Target, an archaeal DUF3227 domain-containing protein: MMSMATRAREPSSTNPSGNFWPAQKSSGNSNSAPEEAFSSLLTGIVCDALSNALGRYVLDILASKGLLDDSDNPKEFDRELQSLFGNGASVLERIVVKDLYRKLSIPYDSDARFDYEKSLATAKEVCFVESRLK

Starting nanobody, numbered sequentially along the chain: EVQLVESGGGLVQPGGSLTLSCAASGSTSGIFRMAWYRQAPGKKRELVAGINGGGNTNYMDSVKGRFTISRDNAKNSVYLQMNSLRAEDTAVYYCAALAVISDELKQYWGQGTLVTVSS

Predicted structure:
């Protein structure tokens, strides 16, 4: 029935574009809906995390200064949080990532080495993969 | 590390039924999606059905109404119930999983199980 010869022709574990799957079609280059959905999700999570951690008054001050406008630019946002909070930046960023992963139903490993940019890139990829299931 | 083992393939007559099974082992807590793909001789591998951690399913158009994907989280297993089989369903069927492990998106494939629909 099933044969060992079938295994010898096992396809690559990756598609030409890396770790995509099940996306068999070309990505929608002009379709920004999945990217906008991720950005909206992330912005909401960031606002909630900062409100819960810092209080509404501090969040309003930060928002009035435009410091949260970069919430969808992980590298710049991380730089701004570190400038404002030093070591506290990573605590806030972990809360954001944990909540984001929870909403995407993917596991969060609190024991792994934390990397905000990598975590958001992974979440964005998951979001894009999930968007193609419709 | 995730390992996927398919079973349930075989020879069946047109109009018949088969159930494919895929058991996942290893670091299975990171799996957020499992799917069945198939590849017929000379054709590209194509998605047949998928199911995510939230239970949402999707199917290719030609199998809707005939195939049903389901999962058993306690056994880390996914199943493909294939009814009303046709000659064009003949292919090697592969189980696949997407997982987040150590904060990286990983993709895993089984070895495949052959389904032959022939009178």
């Amino acid at each position: 029935m099933m044969s060992m010869a079938t295994r010898a022709r096992e396809p690559s574990s990756t598609n030409p574009s890396g770790n995509f799957w099940p996306a068999q079609k070309s990505s929608g280059n002009s379709n920004s809906a999945p990217e906008e959905a991720f950005s909206s999700l992330l912005t909401g999570i960031v606002c909630d995390a900062l409100s819960n951690a810092l209080g509404r008054y501090v969040l309003d001050i930060l928002a009035s200064k435009g410091l949260l406008d970069d919430s969808d630019n992980p590298k710049e946002f991380d730089r701004e949080l570190q400038s404002l909070f030093g070591n506290g930046a990573s605590v806030l960023e972990r809360i954001v990532v944990k909540d984001l992963y929870r909403k995407l139903s993917i596991p969060y490993d609190s024991d792994a080495r934390f990397d905000y940019e990598k975590s958001l890139a992974t979440a964005k990829e998951v979001c894009f993969v999930e968007s193609r299931l419709k | 590390e995730v390992q996927l083992v398919e079973s349930g393939g075989g020879l069946v007559q047109p109009g018949g039924s088969l159930t494919l099974s895929c058991a996942a082992s290893g670091s299975t807590s990171g799996i957020f999606r499992m799917a069945w793909y198939r590849q017929a001789p000379g054709k590209k591998r194509e998605l047949v059905a998928g199911i995510n951690g939230g239970g949402n399913t999707n199917y290719m158009d030609s199998v809707k109404g005939r195939f049903t994907i389901s999962r058993d989280n306690a056994k880390n297993s996914v199943y493909l119930q294939m009814n009303s089989l046709r000659a064009e369903d003949t292919a090697v069927y592969y189980c696949a999983a997407l997982a987040v492990i150590s904060d990286e998106l990983k993709q895993y494939w089984g070895q495949g199980t052959l389904v032959t629909v022939s009178s």

All structures and outcomes here are computed predictions, untested by experiment.

## Step 1: Position 104

What does changing the binder's glutamate 104 to aspartate, in CDR3, do?

Result: It is predicted to be helpful and enters the parent sequence, the best design so far. The shorter side chain keeps a salt bridge to target Lys118 but stops packing against it. The binder shifts, bringing its Tyr37 and Ala96 against target Phe20, which may explain the gain.

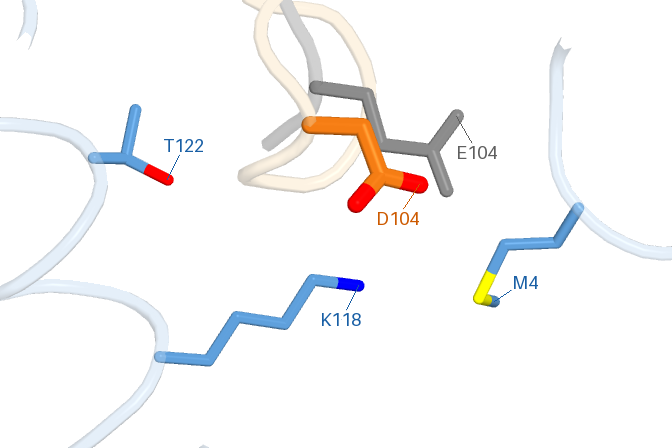
Glutamate 104 (gray) to aspartate (orange), with target Lys118 and Thr122 (blue). Only one of the repeated predictions is pictured each time, with dashes for its possible hydrogen bonds; the text counts only contacts that most of the models share.

## Step 2: Position 103

What about its CDR3 neighbor, aspartate 103 to tryptophan?

Result: This is predicted to stabilize the complex and is kept. Aspartate hydrogen-bonds to target Tyr101 and Ser119. In a shifted pose, tryptophan trades those bonds for one to the Arg113 backbone and nestles among target Tyr101, Tyr108, Ala112, Phe114, Lys118 and Ser119. A large ring probably suits these aromatic surroundings better than a small acid.

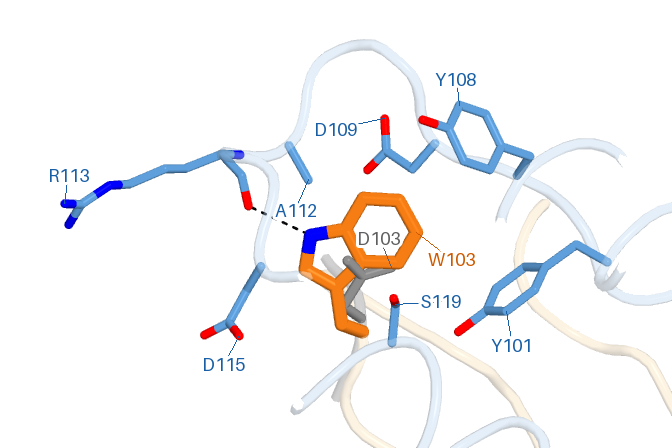
Aspartate 103 to tryptophan, with target Tyr101, Tyr108, Arg113 and Ser119.

## Step 3: Position 32

How does phenylalanine 32 to arginine fare in CDR1?

Result: It underperforms in silico, so phenylalanine stays. Both residues touch target Val126. As the binder moves, arginine adds a salt bridge to target Glu130 and hydrogen bonds to the backbone of Leu104 and Ser105. These may not repay the cost of stripping water from a charge beside a nonpolar surface.

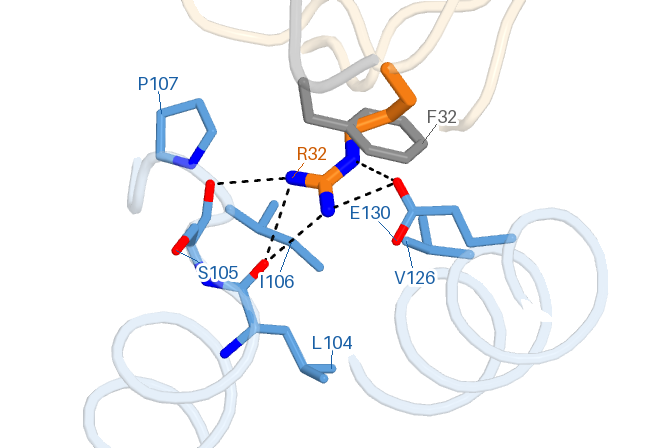
Phenylalanine 32 to arginine, with target Leu104, Ser105, Val126 and Glu130.

## Step 4: Position 98

What follows from changing leucine 98 to glutamine in CDR3?

Result: The substitution is predicted to be harmful and is dropped. Leucine rests against target Trp21, whereas glutamine meets Phe20. A polar amide is plausibly a poorer partner for this aromatic patch.

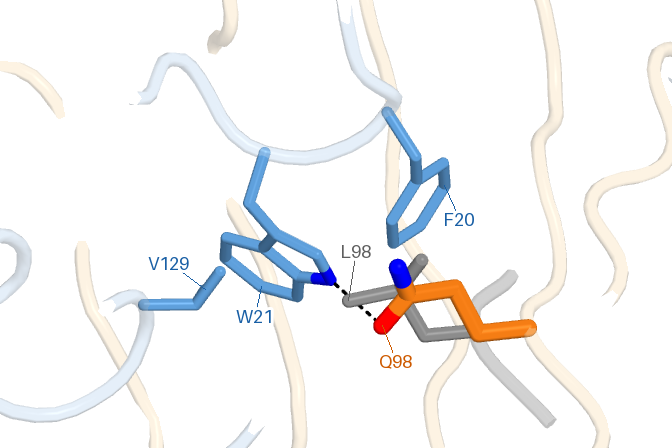
Leucine 98 to glutamine, with target Phe20, Trp21 and Val129.

## Step 5: Position 107

Does changing CDR3's glutamine 107 to threonine matter?

Result: It is predicted to be harmless but offers no gain, so the parent sequence stands. The pose changes, yet either residue lies against target Phe20.

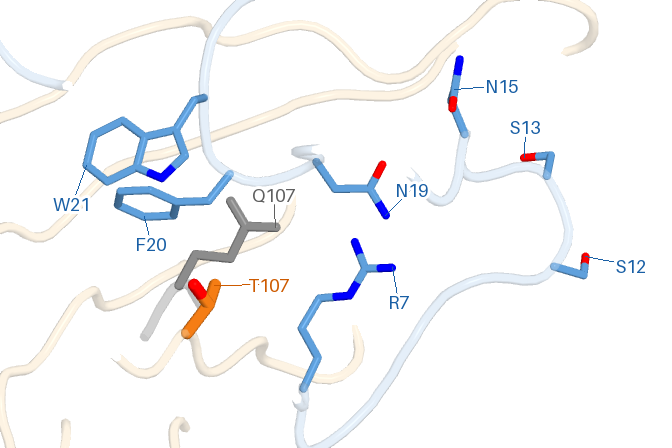
Glutamine 107 to threonine, with target Asn19, Phe20 and Trp21.

## Step 6: Position 52

In CDR2, what is the effect of asparagine 52 to lysine?

Result: The variant is expected to be a weaker binder and is set aside. A hydrogen bond to target Glu130 becomes a salt bridge, and the binder repositions. The longer side chain may fit less well despite its complementary charge.

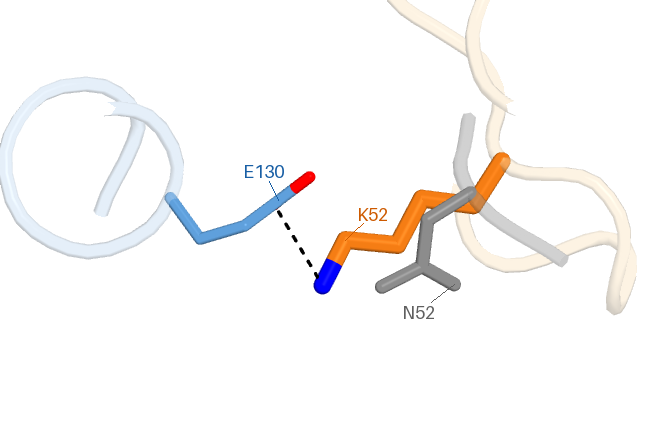
Asparagine 52 to lysine, with target Glu130.

## Step 7: Position 58

How about asparagine 58 to aspartate, also in CDR2?

Result: It performs about the same in silico, and asparagine remains. Asparagine touches target Leu133, while aspartate finds no lasting partner, suggesting that this contact contributes little.

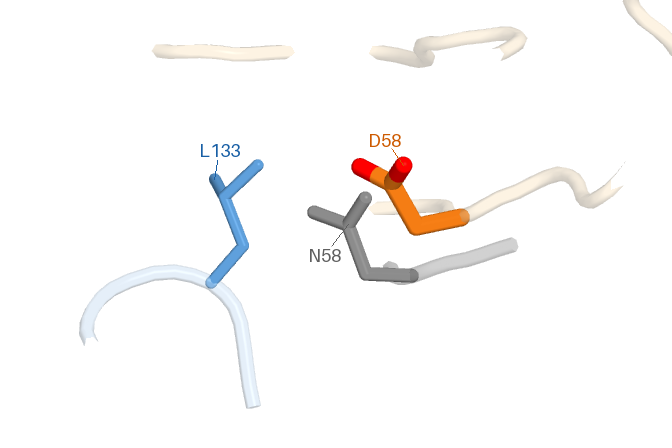
Asparagine 58 to aspartate, with target Leu133.

## Step 8: Position 98

What happens on changing CDR3's leucine 98 to phenylalanine?

Result: This is predicted to destabilize the complex, so leucine stays. Its contact with target Trp21 is lost, the pose shifts, and the new ring only grazes Phe20. Shape seems to matter here as well as hydrophobicity.

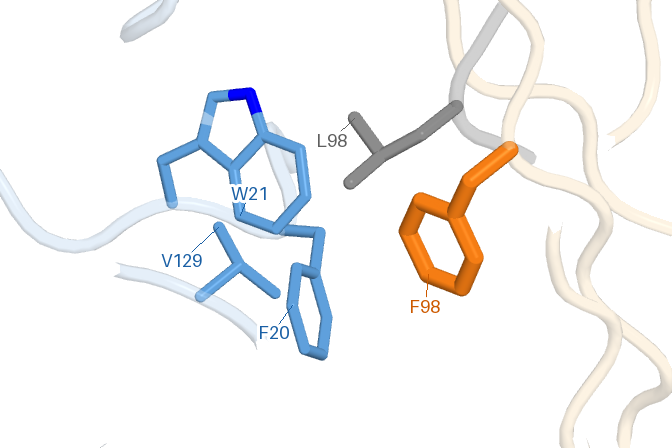
Leucine 98 to phenylalanine, with target Phe20, Trp21 and Val129.

## Step 9: Position 33

What does arginine 33 to valine do in CDR1?

Result: It outperforms in silico and joins the parent sequence. Arginine forms a salt bridge with target Glu130 and touches Leu133; valine instead sits against Phe20 and Val129. The binder resettles, its Phe32 reaching target Val129 and Glu130, and its Leu47 reaching target Trp21. Better nonpolar packing probably outweighs the lost charge pair.

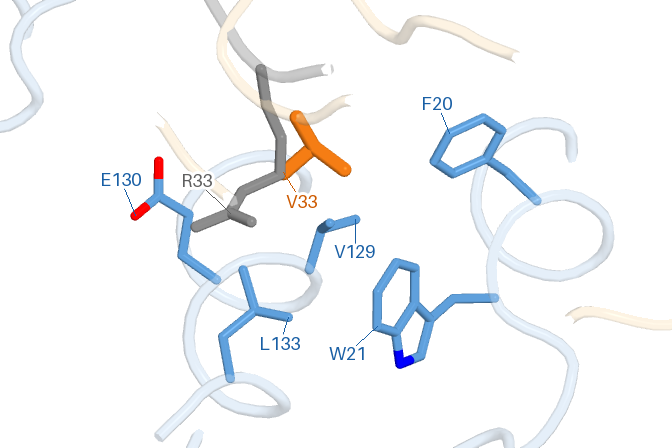
Arginine 33 to valine, with target Phe20, Val129, Glu130 and Leu133.

## Step 10: Position 50

What comes of adding a side chain in CDR2, glycine 50 to aspartate?

Result: The variant is about as likely to bind, by the model, and is not kept. Glycine only brushes target Trp21 and Leu133, while aspartate hydrogen-bonds to the first and leans on the second. Losses elsewhere may cancel this: binder Leu47 leaves Trp21, and binder Asn58 loses its bond to the target's Arg132 backbone.

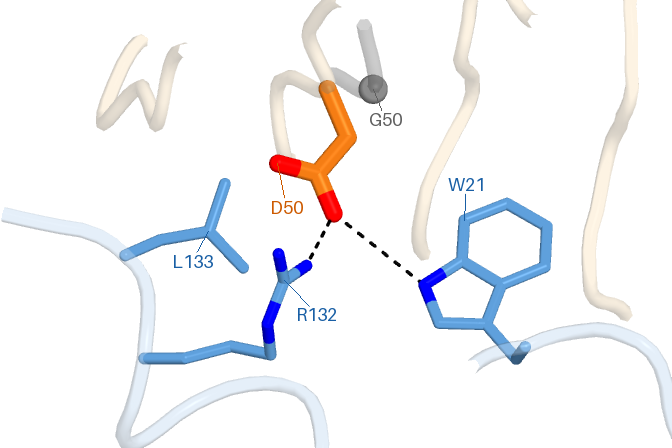
Glycine 50 to aspartate, with target Trp21, Arg132 and Leu133.

## Step 11: Position 56

How does CDR2 respond to asparagine 56 to arginine?

Result: Predicted stability is essentially unchanged, so asparagine stays. Both residues contact target Leu133 and Lys134. Arginine adds a salt bridge to target Glu130 and a hydrogen bond to the Leu133 backbone, so the contacts do not explain the tie.

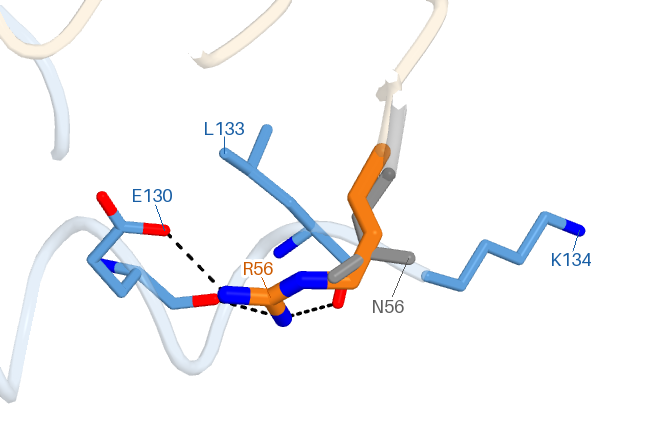
Asparagine 56 to arginine, with target Glu130, Leu133 and Lys134.

## Step 12: Position 104

What if CDR3 loses a charge, through aspartate 104 to threonine?

Result: The substitution is predicted to be neutral and is not adopted. Threonine still touches target Lys118 without the salt bridge, which therefore appears dispensable.

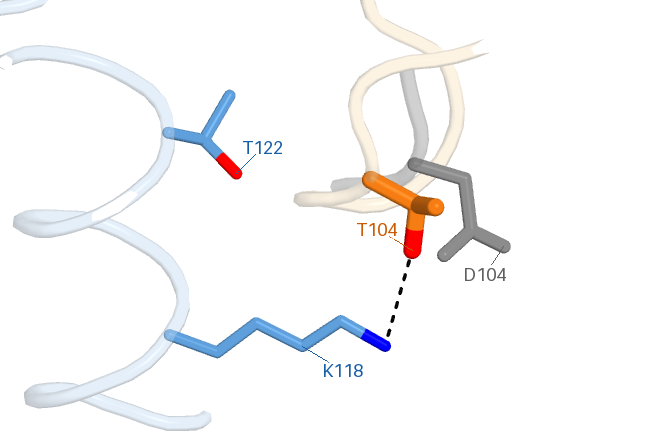
Aspartate 104 to threonine, with target Lys118 and Thr122.

## Step 13: Position 58

How does asparagine 58 to tryptophan fare in CDR2?

Result: This variant is less likely to bind, by the model, and is discarded. By now asparagine contacts target Trp21 and Arg132, hydrogen-bonding to the latter's backbone. Tryptophan lies against Trp21 and Pro22 instead, and binder Asn56 and Thr57 lose hold of target Lys134. Its bulk may pry CDR2 from the target's tail.

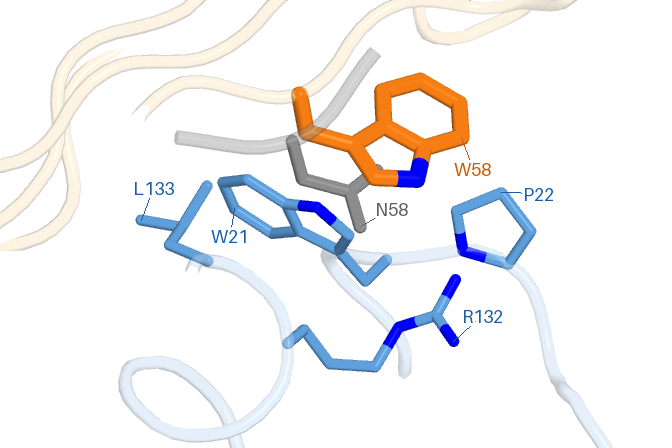
Asparagine 58 to tryptophan, with target Trp21, Pro22 and Arg132.

## Step 14: Position 98

What about leucine 98 to methionine in CDR3?

Result: It is expected to bind about equally well, and leucine is retained. Leucine now touches target Phe20 and Val129, methionine only Phe20. A flexible nonpolar chain seems an adequate substitute.

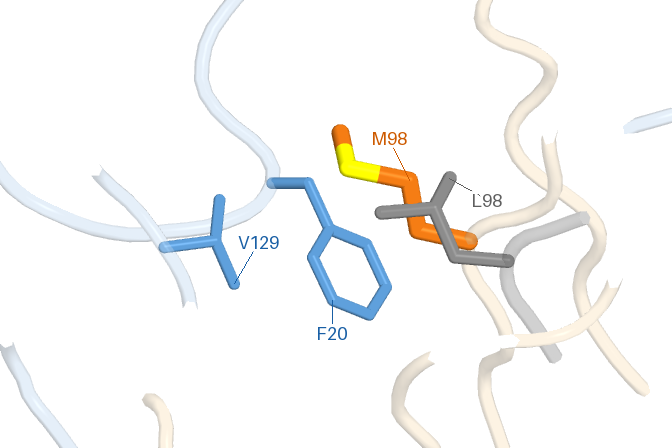
Leucine 98 to methionine, with target Phe20 and Val129.

## Step 15: Position 104

What happens on returning CDR3's aspartate 104 to glutamate?

Result: The two are roughly level in silico, so aspartate stays. Each packs against target Lys118 and forms a salt bridge with it. Aspartate's advantage in step 1 apparently depends on the surrounding sequence and pose.

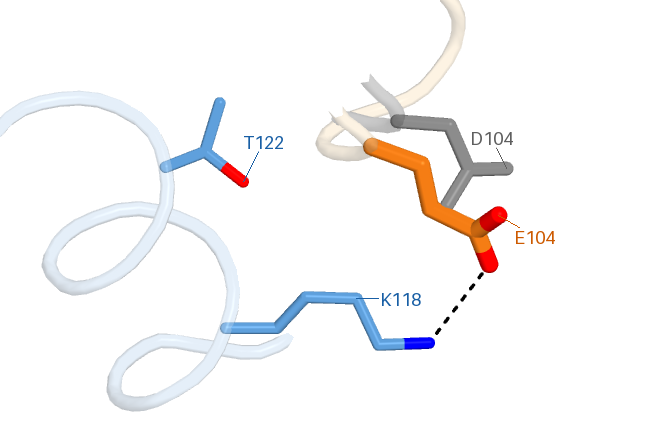
Aspartate 104 to glutamate, with target Lys118 and Thr122.

## What does this target want from a binder?

The best design carries arginine 33 to valine, aspartate 103 to tryptophan and glutamate 104 to aspartate. It far outperforms the starting nanobody in silico, with a confidently predicted interface.

Final sequence: EVQLVESGGGLVQPGGSLTLSCAASGSTSGIFVMAWYRQAPGKKRELVAGINGGGNTNYMDSVKGRFTISRDNAKNSVYLQMNSLRAEDTAVYYCAALAVISWDLKQYWGQGTLVTVSS

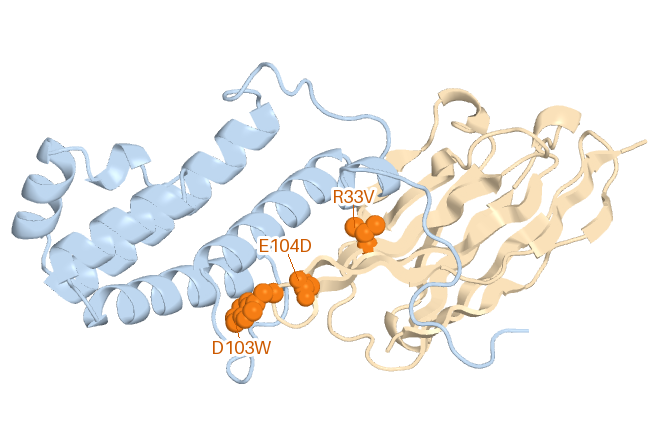
The final complex, with the target pale blue, the binder pale orange and the substituted side chains as orange spheres.

The predictions favor a large aromatic residue at binder position 103, among target Tyr101, Tyr108 and Phe114. They also favor nonpolar packing elsewhere: phenylalanine at 32 against target Ile106 and Val126, with a compact valine at 33 and leucine or methionine at 98 facing the target's Phe20 and Val129 patch.

In CDR2, they favor small polar residues, with Asn52 bonding to target Glu130 and Asn58 to the target's Arg132 backbone. Binder positions 50, 56, 104 and 107 tolerate the alternatives tried.

The choices to avoid, by the model, are arginine at 32 or 33, lysine at 52, tryptophan at 58, and glutamine or phenylalanine at 98. No substitution that adds a salt bridge to target Glu130 improves predicted binding, which suggests that fit counts for more here than extra charge pairs.